Side-chain swaps in an antibody Fv against a Pseudonocardia DUF3024 protein

The target was a DUF3024 domain-containing protein from Pseudonocardia: MPMPKEYQPLLSRWCAERVPEQARGSLQVAYTIHGDEITIVERRPPTYPELNSAWSATPVARLRYNAPEKGLWRIYLPTGGDEPGWKRYDHSPASTLEPLLDEIAADPTSIFWG

The starting Fv had a heavy chain (HC) and a light chain (LC), each numbered sequentially: VH: QVQLQESGPGLVKPSETLSLTCTVSGFSVSAYNSHWVRQAPGKGLEWLGVIRRSGSTNYNTPFTSRLTISVDTSKNQFSLKLSSVTAADTAVYYCARGYNGGMGHWGQGTLVTVSS VL: EIVLTQSPDFQSVTPKEKVTITCRASQSIDFLLHWYQQKPDQSPKLLIKHASQLLSGIPSRFSGSGSGTDFTLTINSLEAEDAATYYCQQRNQLPLTFGQGTKLEIK

Co-folded model of the target and the binder:
């Protein structure tokens, strides 16, 4: 199923809202879309910019279309370096996108942002 | 390098307010969630609360009426105030940085004794 | 709130032995359990997150396992520097809670 056009401006605005004004020089929140998955990452400047100018990209959460619940999403947590490194976040049911973005932003257990 | 350092009075009288500051360096306090944890002498760790990058807070249940956690971004500090203290509040107090699902960086801790 | 019960409370151990510490949660916390090491007069140090993910710089003799309510920290071939108190922590729900601790001492 193709991704609705309105998701890109929604995700862009949502990501920008995750970053306090004071932190914009040292923190970005970004997303990537690949197939039926949206991955939220934190990006931070390199520790040694003279050696490497690339910002890091650390996974925070992934939203995936759930095939049994066609048209609905689920949240996944990063579990570390193994492929696949994602496990279902069971504190939210399958839902449309916006309530799941609200859940990640609220971070009720402090697991997404620490 | 990433560092957190607790500061404040080591002795507080009963019924007064315990006030501590965590000064951070090597990162911006506005870019991470900030936690307070304490440890009574000879006892285990007790989570007190968190202030998030957004400014929202959550406190452990016994402390909801007495605890305030705040941040001062201009000084790169976050703070704890615990009102109406008793001897049960005697502990080592730690500040810690939340990142990547955990508390990976901690201050050295400061002992606060509540005594007349 | 979720209560974490560690076992044993205290263990006297010989270097090079295998040591096993357990943590039991009062309700399912899935895999959302962390382990910390606290040496005397030091702040806690995060060793393992999400039950089994060893942090960078932590010796490979440390490992973690479990899910749901039963979790284990294992130290294969204990070293003298591993004498410390070990705490489990759940992050499944607020308030965040710790186990009561397991103190390891060297014989």
């Amino acid at each position: 199923m193709p991704m609705p056009k309105e998701y890109q401006p929604l995700l862009s605005r949502w990501c920008a809202e995750r970053v306090p004004e004071q932190a914009r020089g040292s923190l970005q929140v970004a997303y990537t879309i690949h197939g039926d998955e949206i991955t939220i990452v934190e990006r931070r400047p390199p520790t040694y910019p003279e050696l490497n100018s690339a910002w890091s990209a650390t996974p925070v959460a992934r939203l995936r279309y759930n095939a049994p619940e066609k048209g609905l999403w689920r949240i996944y947590l990063p579990t570390g370096g193994d492929e696949p490194g994602w496990k279902r976040y069971d504190h939210s049911p399958a839902s449309t996108l916006e309530p799941l973005l609200d859940e990640i932003a609220a971070d009720p257990t402090s697991i997404f942002w620490g | 390098q990433v560092q957190l350092q607790e500061s404040g009075p080591g002795l507080v009288k009963p019924s007064e307010t315990l006030s501590l500051t965590c000064t951070v360096s090597g990162f911006s306090v506005s870019a991470y969630n900030s936690h307070w944890v304490r440890q009574a002498p000879g006892k285990g760790l007790e989570w007190l609360g968190v202030i998030r990058r957004s400014g929202s807070t959550n406190y452990n249940t016994p402390f909801t009426s007495r605890l305030t956690i705040s941040v001062d971004t201009s000084k790169n500090q976050f703070s704890l105030k615990l009102s109406s203290v008793t001897a049960a509040d005697t502990a080592v107090y730690y500040c810690a940085r939340g990142y990547n699902g955990g508390m990976g960086h901690w201050g050295q801790g400061t002992l606060v004794t509540v005594s007349s | 709130e979720i209560v974490l019960t560690q076992s044993p409370d205290f263990q006297s151990v010989t270097p090079k032995e295998k040591v096993t510490i357990t943590c039991r949660a009062s309700q399912s916390i899935d895999f959302l359990l962390h382990w910390y090491q606290q040496k005397p007069d030091q702040s806690p140090k995060l060793l393992i997150k999400h039950a089994s993910q060893l942090l960078s710089g932590i010796p490979s003799r440390f490992s973690g396992s479990g899910s749901g309510t039963d979790f284990t920290l294992t130290i294969n071939s204990l070293e003298a520097e591993d004498a410390a108190t070990y705490y489990c922590q759940q992050r499944n729900q607020l308030p965040l809670t710790f186990g009561q601790g397991t103190k390891l001492e060297i014989k």

All complexes were modeled, and the binding outcomes drawn from them were predictions, not measurements.

Round 1 tested HC R52V + HC Y99H. HC R52 had grazed target A106, D107, P108 and S110, while HC Y99 had hydrogen-bonded to target T58. Carrying these swaps, the modeled complex appeared far less stable than the starting design, which remained the parent. No reliable pose emerged. Shortening either side chain may have put polar partners out of reach, but the effects could not be separated.

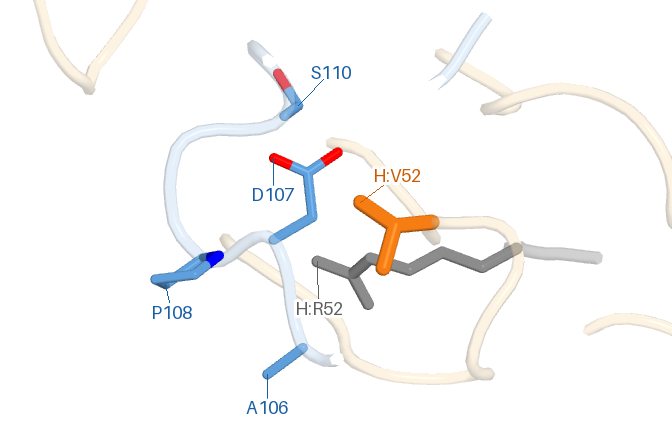
HC R52V is shown near target A106, D107, P108 and S110, with the old side chain gray, the new one orange and target residues blue. Each close-up shows one of several predicted models, with close polar atoms joined by dashes; the discussion ignores those that don't recur across predictions.

Round 2 tested LC R91Y, replacing an arginine that hydrogen-bonded to the backbone of target S110. All told, the variant was predicted to bind far more weakly, and it could not be placed with confidence. A rigid, bulky ring probably could not approach this target loop as the flexible arginine had.

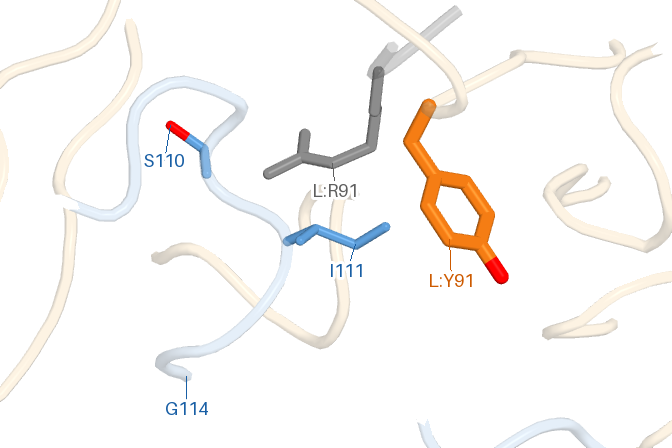
LC R91Y is shown with target S110, I111 and G114.

Round 3 tested HC N100H + LC Q53S. HC N100, in CDR-H3, had only brushed target T58, P59 and W113, and LC Q53, in CDR-L2, had rested against target G80. The pair tended to improve predicted binding, and this variant became the parent. HC H100 hydrogen-bonded to target E42 and packed against E42 and T58. LC S53 kept the G80 contact and bonded to the target backbone at T79 and G81. Elsewhere, LC H50 engaged target T79, and HC R52 bonded to target S110. Histidine plausibly offered both a donor for the carboxylate and a flat packing face, while the short serine may have let the target loop settle closer.

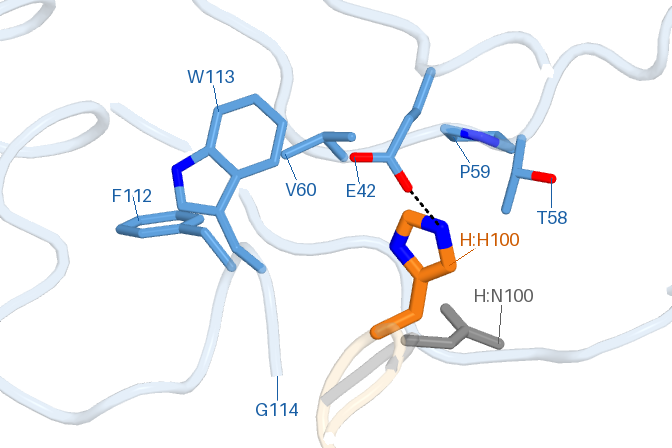
HC N100H is shown among target E42, T58, P59, F112 and W113.

Round 4 tested HC Y99P + HC H100F. Both original residues had contacted target T58, and the histidine had also bonded to target E42. With these swaps, the modeled complex appeared far less stable than the parent and had no dependable pose. Neither new side chain could supply the former hydrogen bonds, and proline may also have distorted CDR-H3.

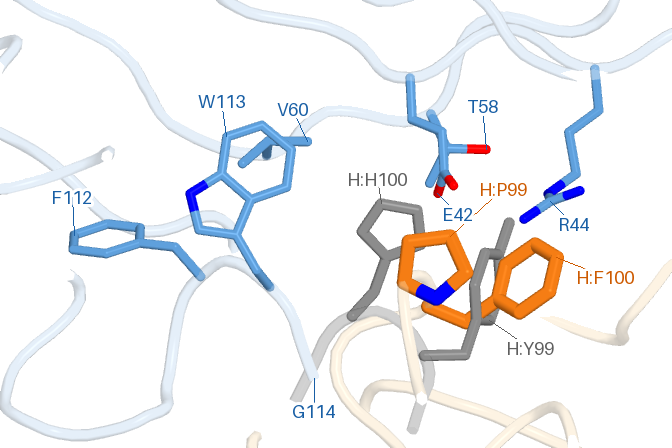
HC Y99P + HC H100F is shown with target E42, R44, T58 and W113.

Round 5 tested HC S30A + HC V50L. HC S30 had lain at the fringe of target P20, Q22 and A23, and HC V50 had just reached target S110. Overall, the variant was predicted to bind more strongly, and both swaps were carried forward. The new residues touched the target as lightly as the old. Around them, HC A31 packed against target L27, HC Y99 met target R44, and LC R91 gained a hydrogen bond to target S110 as HC R52 lost its own. The benefit may have come from repositioning neighbors, since the direct contacts did not explain it.

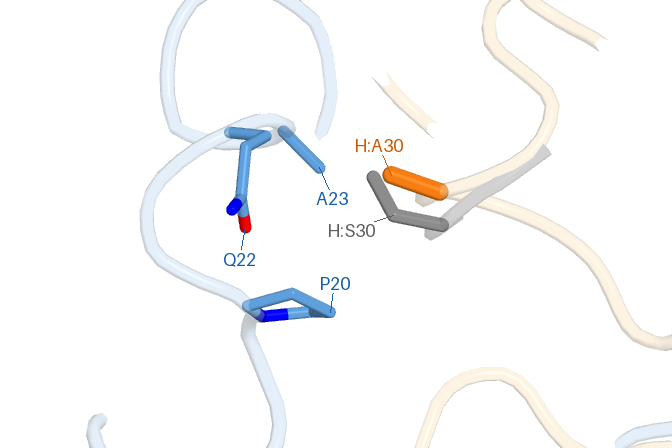
HC S30A is shown beside target P20, Q22 and A23.

Round 6 tested LC S53Q, a reversion of the serine that lay against target G80 and bonded to the backbone of T79 and G81. This swap tended to worsen predicted binding. Glutamine shifted onto target G81, keeping that bond but losing the one to T79. A short hydroxyl side chain therefore seemed to fit this glycine-rich loop better, and it had probably contributed to the gain in round 3.

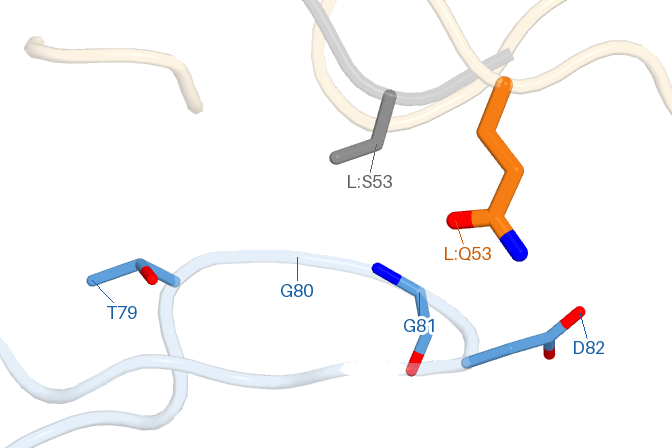
LC S53Q is shown with target T79, G80, G81 and D82.

Round 7 tested HC A31S. The alanine had packed against target L27 and bonded through its backbone to target R44. Carrying serine, the modeled complex appeared about as stable as the parent, which was retained. Serine preserved both interactions and added a side-chain bond to R44, while LC R91 lost a bond to target S110. The changes may have canceled, or the new bond may only have replaced one with water.

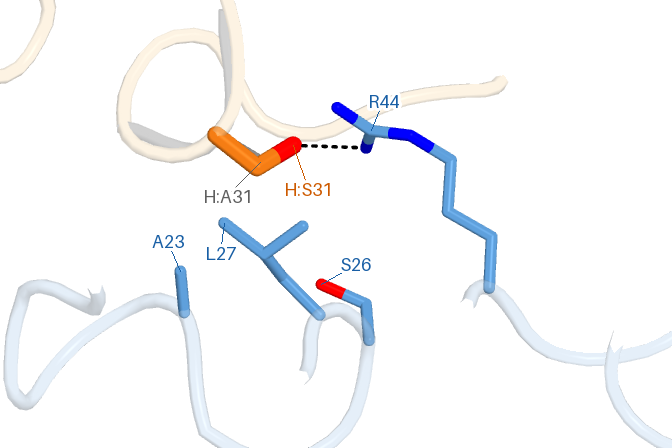
HC A31S is shown with target A23, S26, L27 and R44.

Round 8 tested HC A30Y + LC F31W. HC A30 had skimmed target P20, Q22 and A23, whereas LC F31 had nestled against target L77, T79 and K87. All told, the variant was expected to bind more weakly. The tyrosine packed against P20 and Q22, but the tryptophan held only L77 and K87. Packing was also lost between HC A31 and target L27, and between HC H100 and target E42. Added bulk at either site may have pushed other parts of the interface apart.

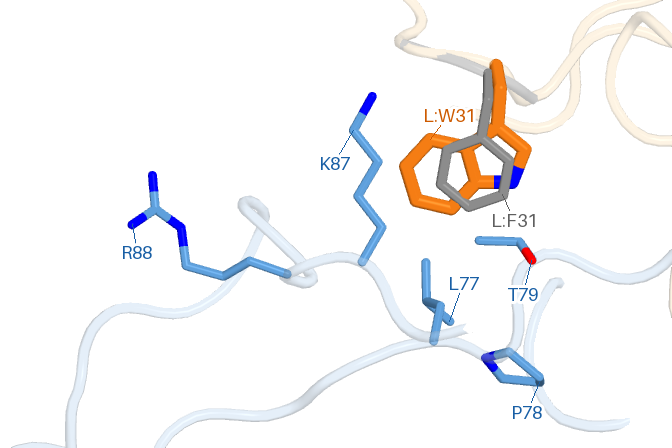
LC F31W is shown with target L77, P78, T79, K87 and R88.

Round 9 tested HC H35L + LC S53Q. HC H35 had hydrogen-bonded to the backbone of target G114, and LC S53 to that of target T79 and G81. The combination worsened predicted binding by a wide margin. Leucine made no lasting contact, HC N33 no longer packed against G114, and glutamine again missed the T79 bond. Because LC S53Q alone had cost less in the same parent, the further drop likely reflected the loss of the histidine, whose bond leucine could not form.

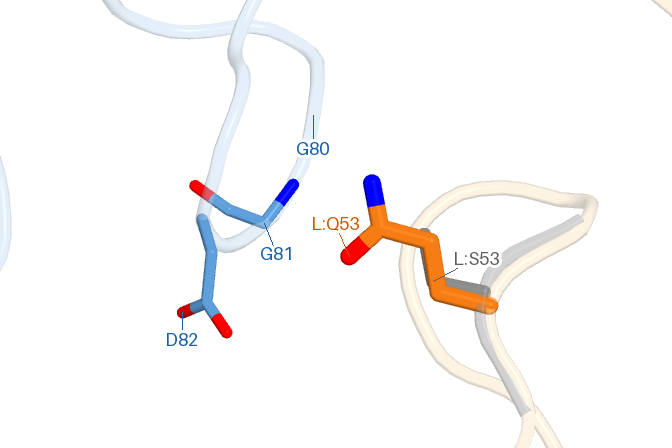
LC S53Q is shown near target G80, G81 and D82, with the old binder laid onto the new pose.

Round 10 tested HC N33G + LC L94V, at residues that had packed against target G114 and T109, respectively. With both side chains trimmed, the computed complex appeared far less stable than the parent, and its pose was too uncertain to assign contacts. Lost packing at either site, or a looser CDR-H1 with glycine, could have been responsible.

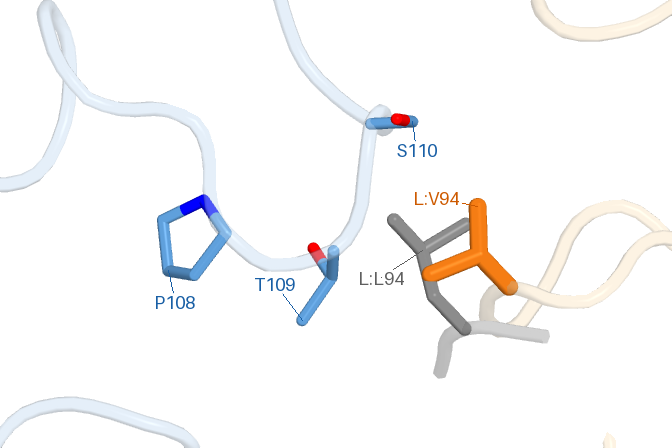
LC L94V is shown beside target P108, T109 and S110.

Round 11 tested HC H100W. The histidine had bonded to target E42 and packed against E42 and T58. On balance, the variant was predicted to bind more weakly. Tryptophan kept T58 and reached target P78 but gave up E42, and neighboring HC Y99 lost its packing with target R44. The site apparently favored a compact ring able to bond to the carboxylate over a larger aromatic surface.

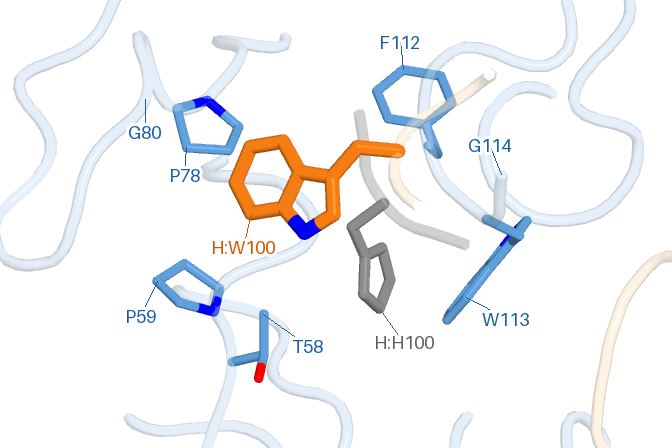
HC H100W is shown among target T58, P59, P78, F112 and W113.

Round 12 tested HC Y32L + LC L94A. HC Y32 had both packed against and bonded to target R44, and LC L94 had leaned on target T109. These swaps sharply worsened predicted binding. Leucine only grazed target E42, R44 and W113, and alanine had no persistent contact. Although HC S28 and HC N33 found new partners, the HC A31 backbone bond to R44 and the HC R53 salt bridge to E42 disappeared. The tyrosine may have organized this polar cluster, though the LC swap could also have contributed.

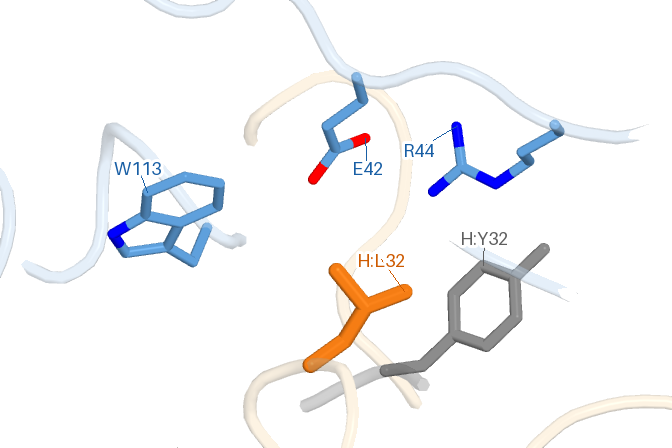
HC Y32L is shown with target E42, R44 and W113.

Round 13 tested HC L50E + LC H50S. HC L50 had lightly touched target S110, while LC H50 had packed against target T79 and bonded to its backbone. Carrying both swaps, the modeled complex appeared less stable than the parent. Glutamate remained marginal, and serine contacted target G80 instead of T79. HC N33 and HC H35 lost contacts with target G114, and salt bridges gained from LC D30 to target K87 and from LC K49 to target D82 did not compensate. Either the lost hold on T79 or a poorly accommodated charge at HC 50 might have explained the decline.

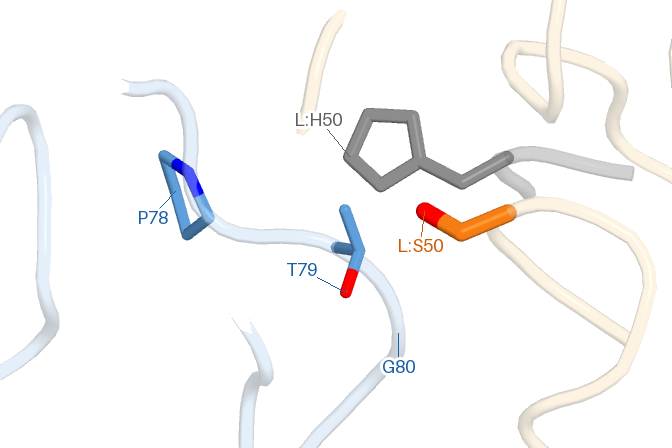
LC H50S is shown beside target P78, T79 and G80.

Round 14 tested HC G101S, at a CDR-H3 glycine with no consistent target contact. All told, the variant was predicted to bind more strongly, and it became the parent. Serine only brushed target I111 and G114, too little to explain the gain clearly. Being less flexible than glycine, it may have steadied the loop bearing HC Y99 and HC H100.

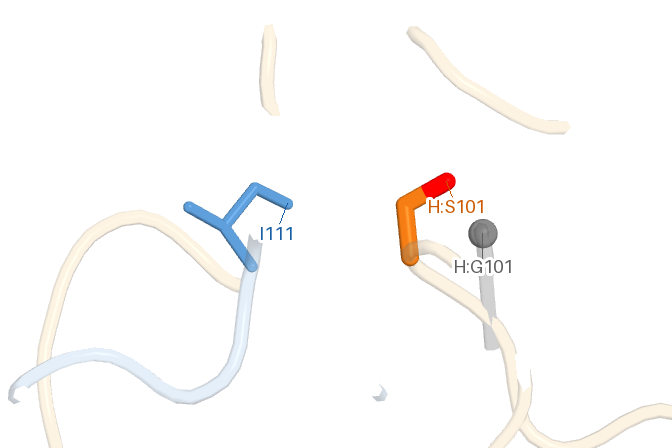
HC G101S is shown next to target I111.

Round 15 tested HC A30S + LC R91Q. In this parent, HC A30 had packed against target Q22, and LC R91 had bonded to the backbone of target S110. The pair tended to worsen predicted binding. Both contacts nevertheless survived, glutamine added packing with target I111, and HC H100 gained a backbone bond to target W113. The contacts thus did not account for the result, and neither swap could be singled out.

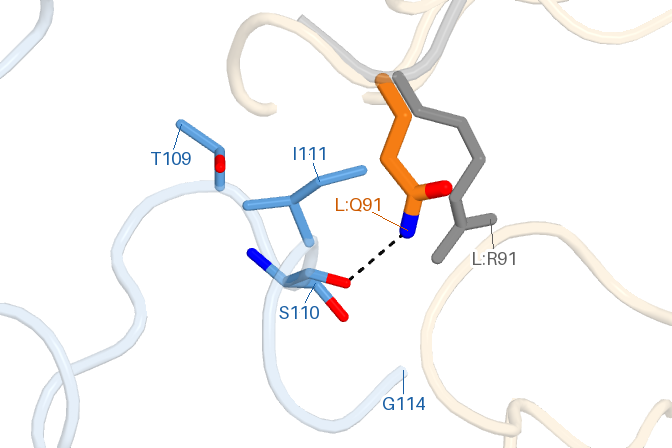
LC R91Q is shown with target T109, S110, I111 and G114.

The best design was the round 14 variant, HC S30A + HC V50L + HC N100H + HC G101S + LC Q53S. It had a confidently modeled interface and was predicted to bind far better than the starting Fv. Its sequence was: VH: QVQLQESGPGLVKPSETLSLTCTVSGFSVAAYNSHWVRQAPGKGLEWLGLIRRSGSTNYNTPFTSRLTISVDTSKNQFSLKLSSVTAADTAVYYCARGYHSGMGHWGQGTLVTVSS VL: EIVLTQSPDFQSVTPKEKVTITCRASQSIDFLLHWYQQKPDQSPKLLIKHASSLLSGIPSRFSGSGSGTDFTLTINSLEAEDAATYYCQQRNQLPLTFGQGTKLEIK

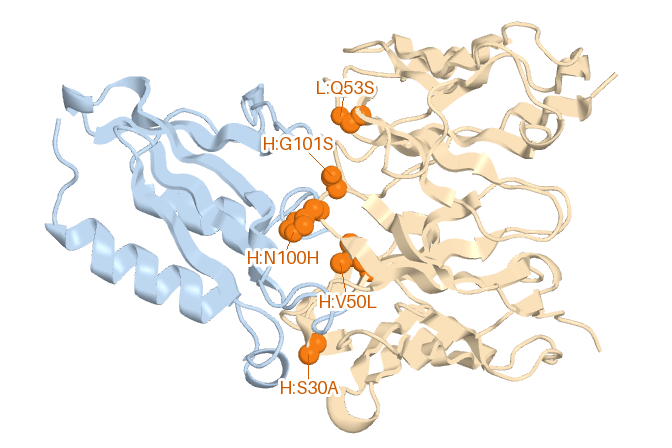
The whole final complex is shown with the target pale blue, the binder pale orange and the side chains that differ from the start as orange spheres.

Taken together, the predictions favored a binder that met the target's strands with polar rings and its loops with hydrogen bonds to the backbone. At target E42, R44 and T58, this meant tyrosines at HC 32 and HC 99, a histidine at HC 100 and a salt bridge from HC R53. The target's C-terminal loop was held by polar HC N33, HC H35, HC R52 and LC R91, with hydrophobic packing from LC L32 and LC L94. The region around target T79 suited LC F31, LC H50 and a short serine at LC 53. Modest changes at the margins were also favored, namely serine at HC 101 and, as a pair, alanine at HC 30 with leucine at HC 50.

The predictions argued against tryptophan at HC 100, tyrosine at LC 91 and glutamine at LC 53. With less certainty, because the swaps were paired, they also disfavored proline at HC 99, extra bulk at HC 30 and LC 31, and removal of the side chains that held target R44, T79, T109 and G114. New contacts were not enough on their own, particularly when they displaced this polar network.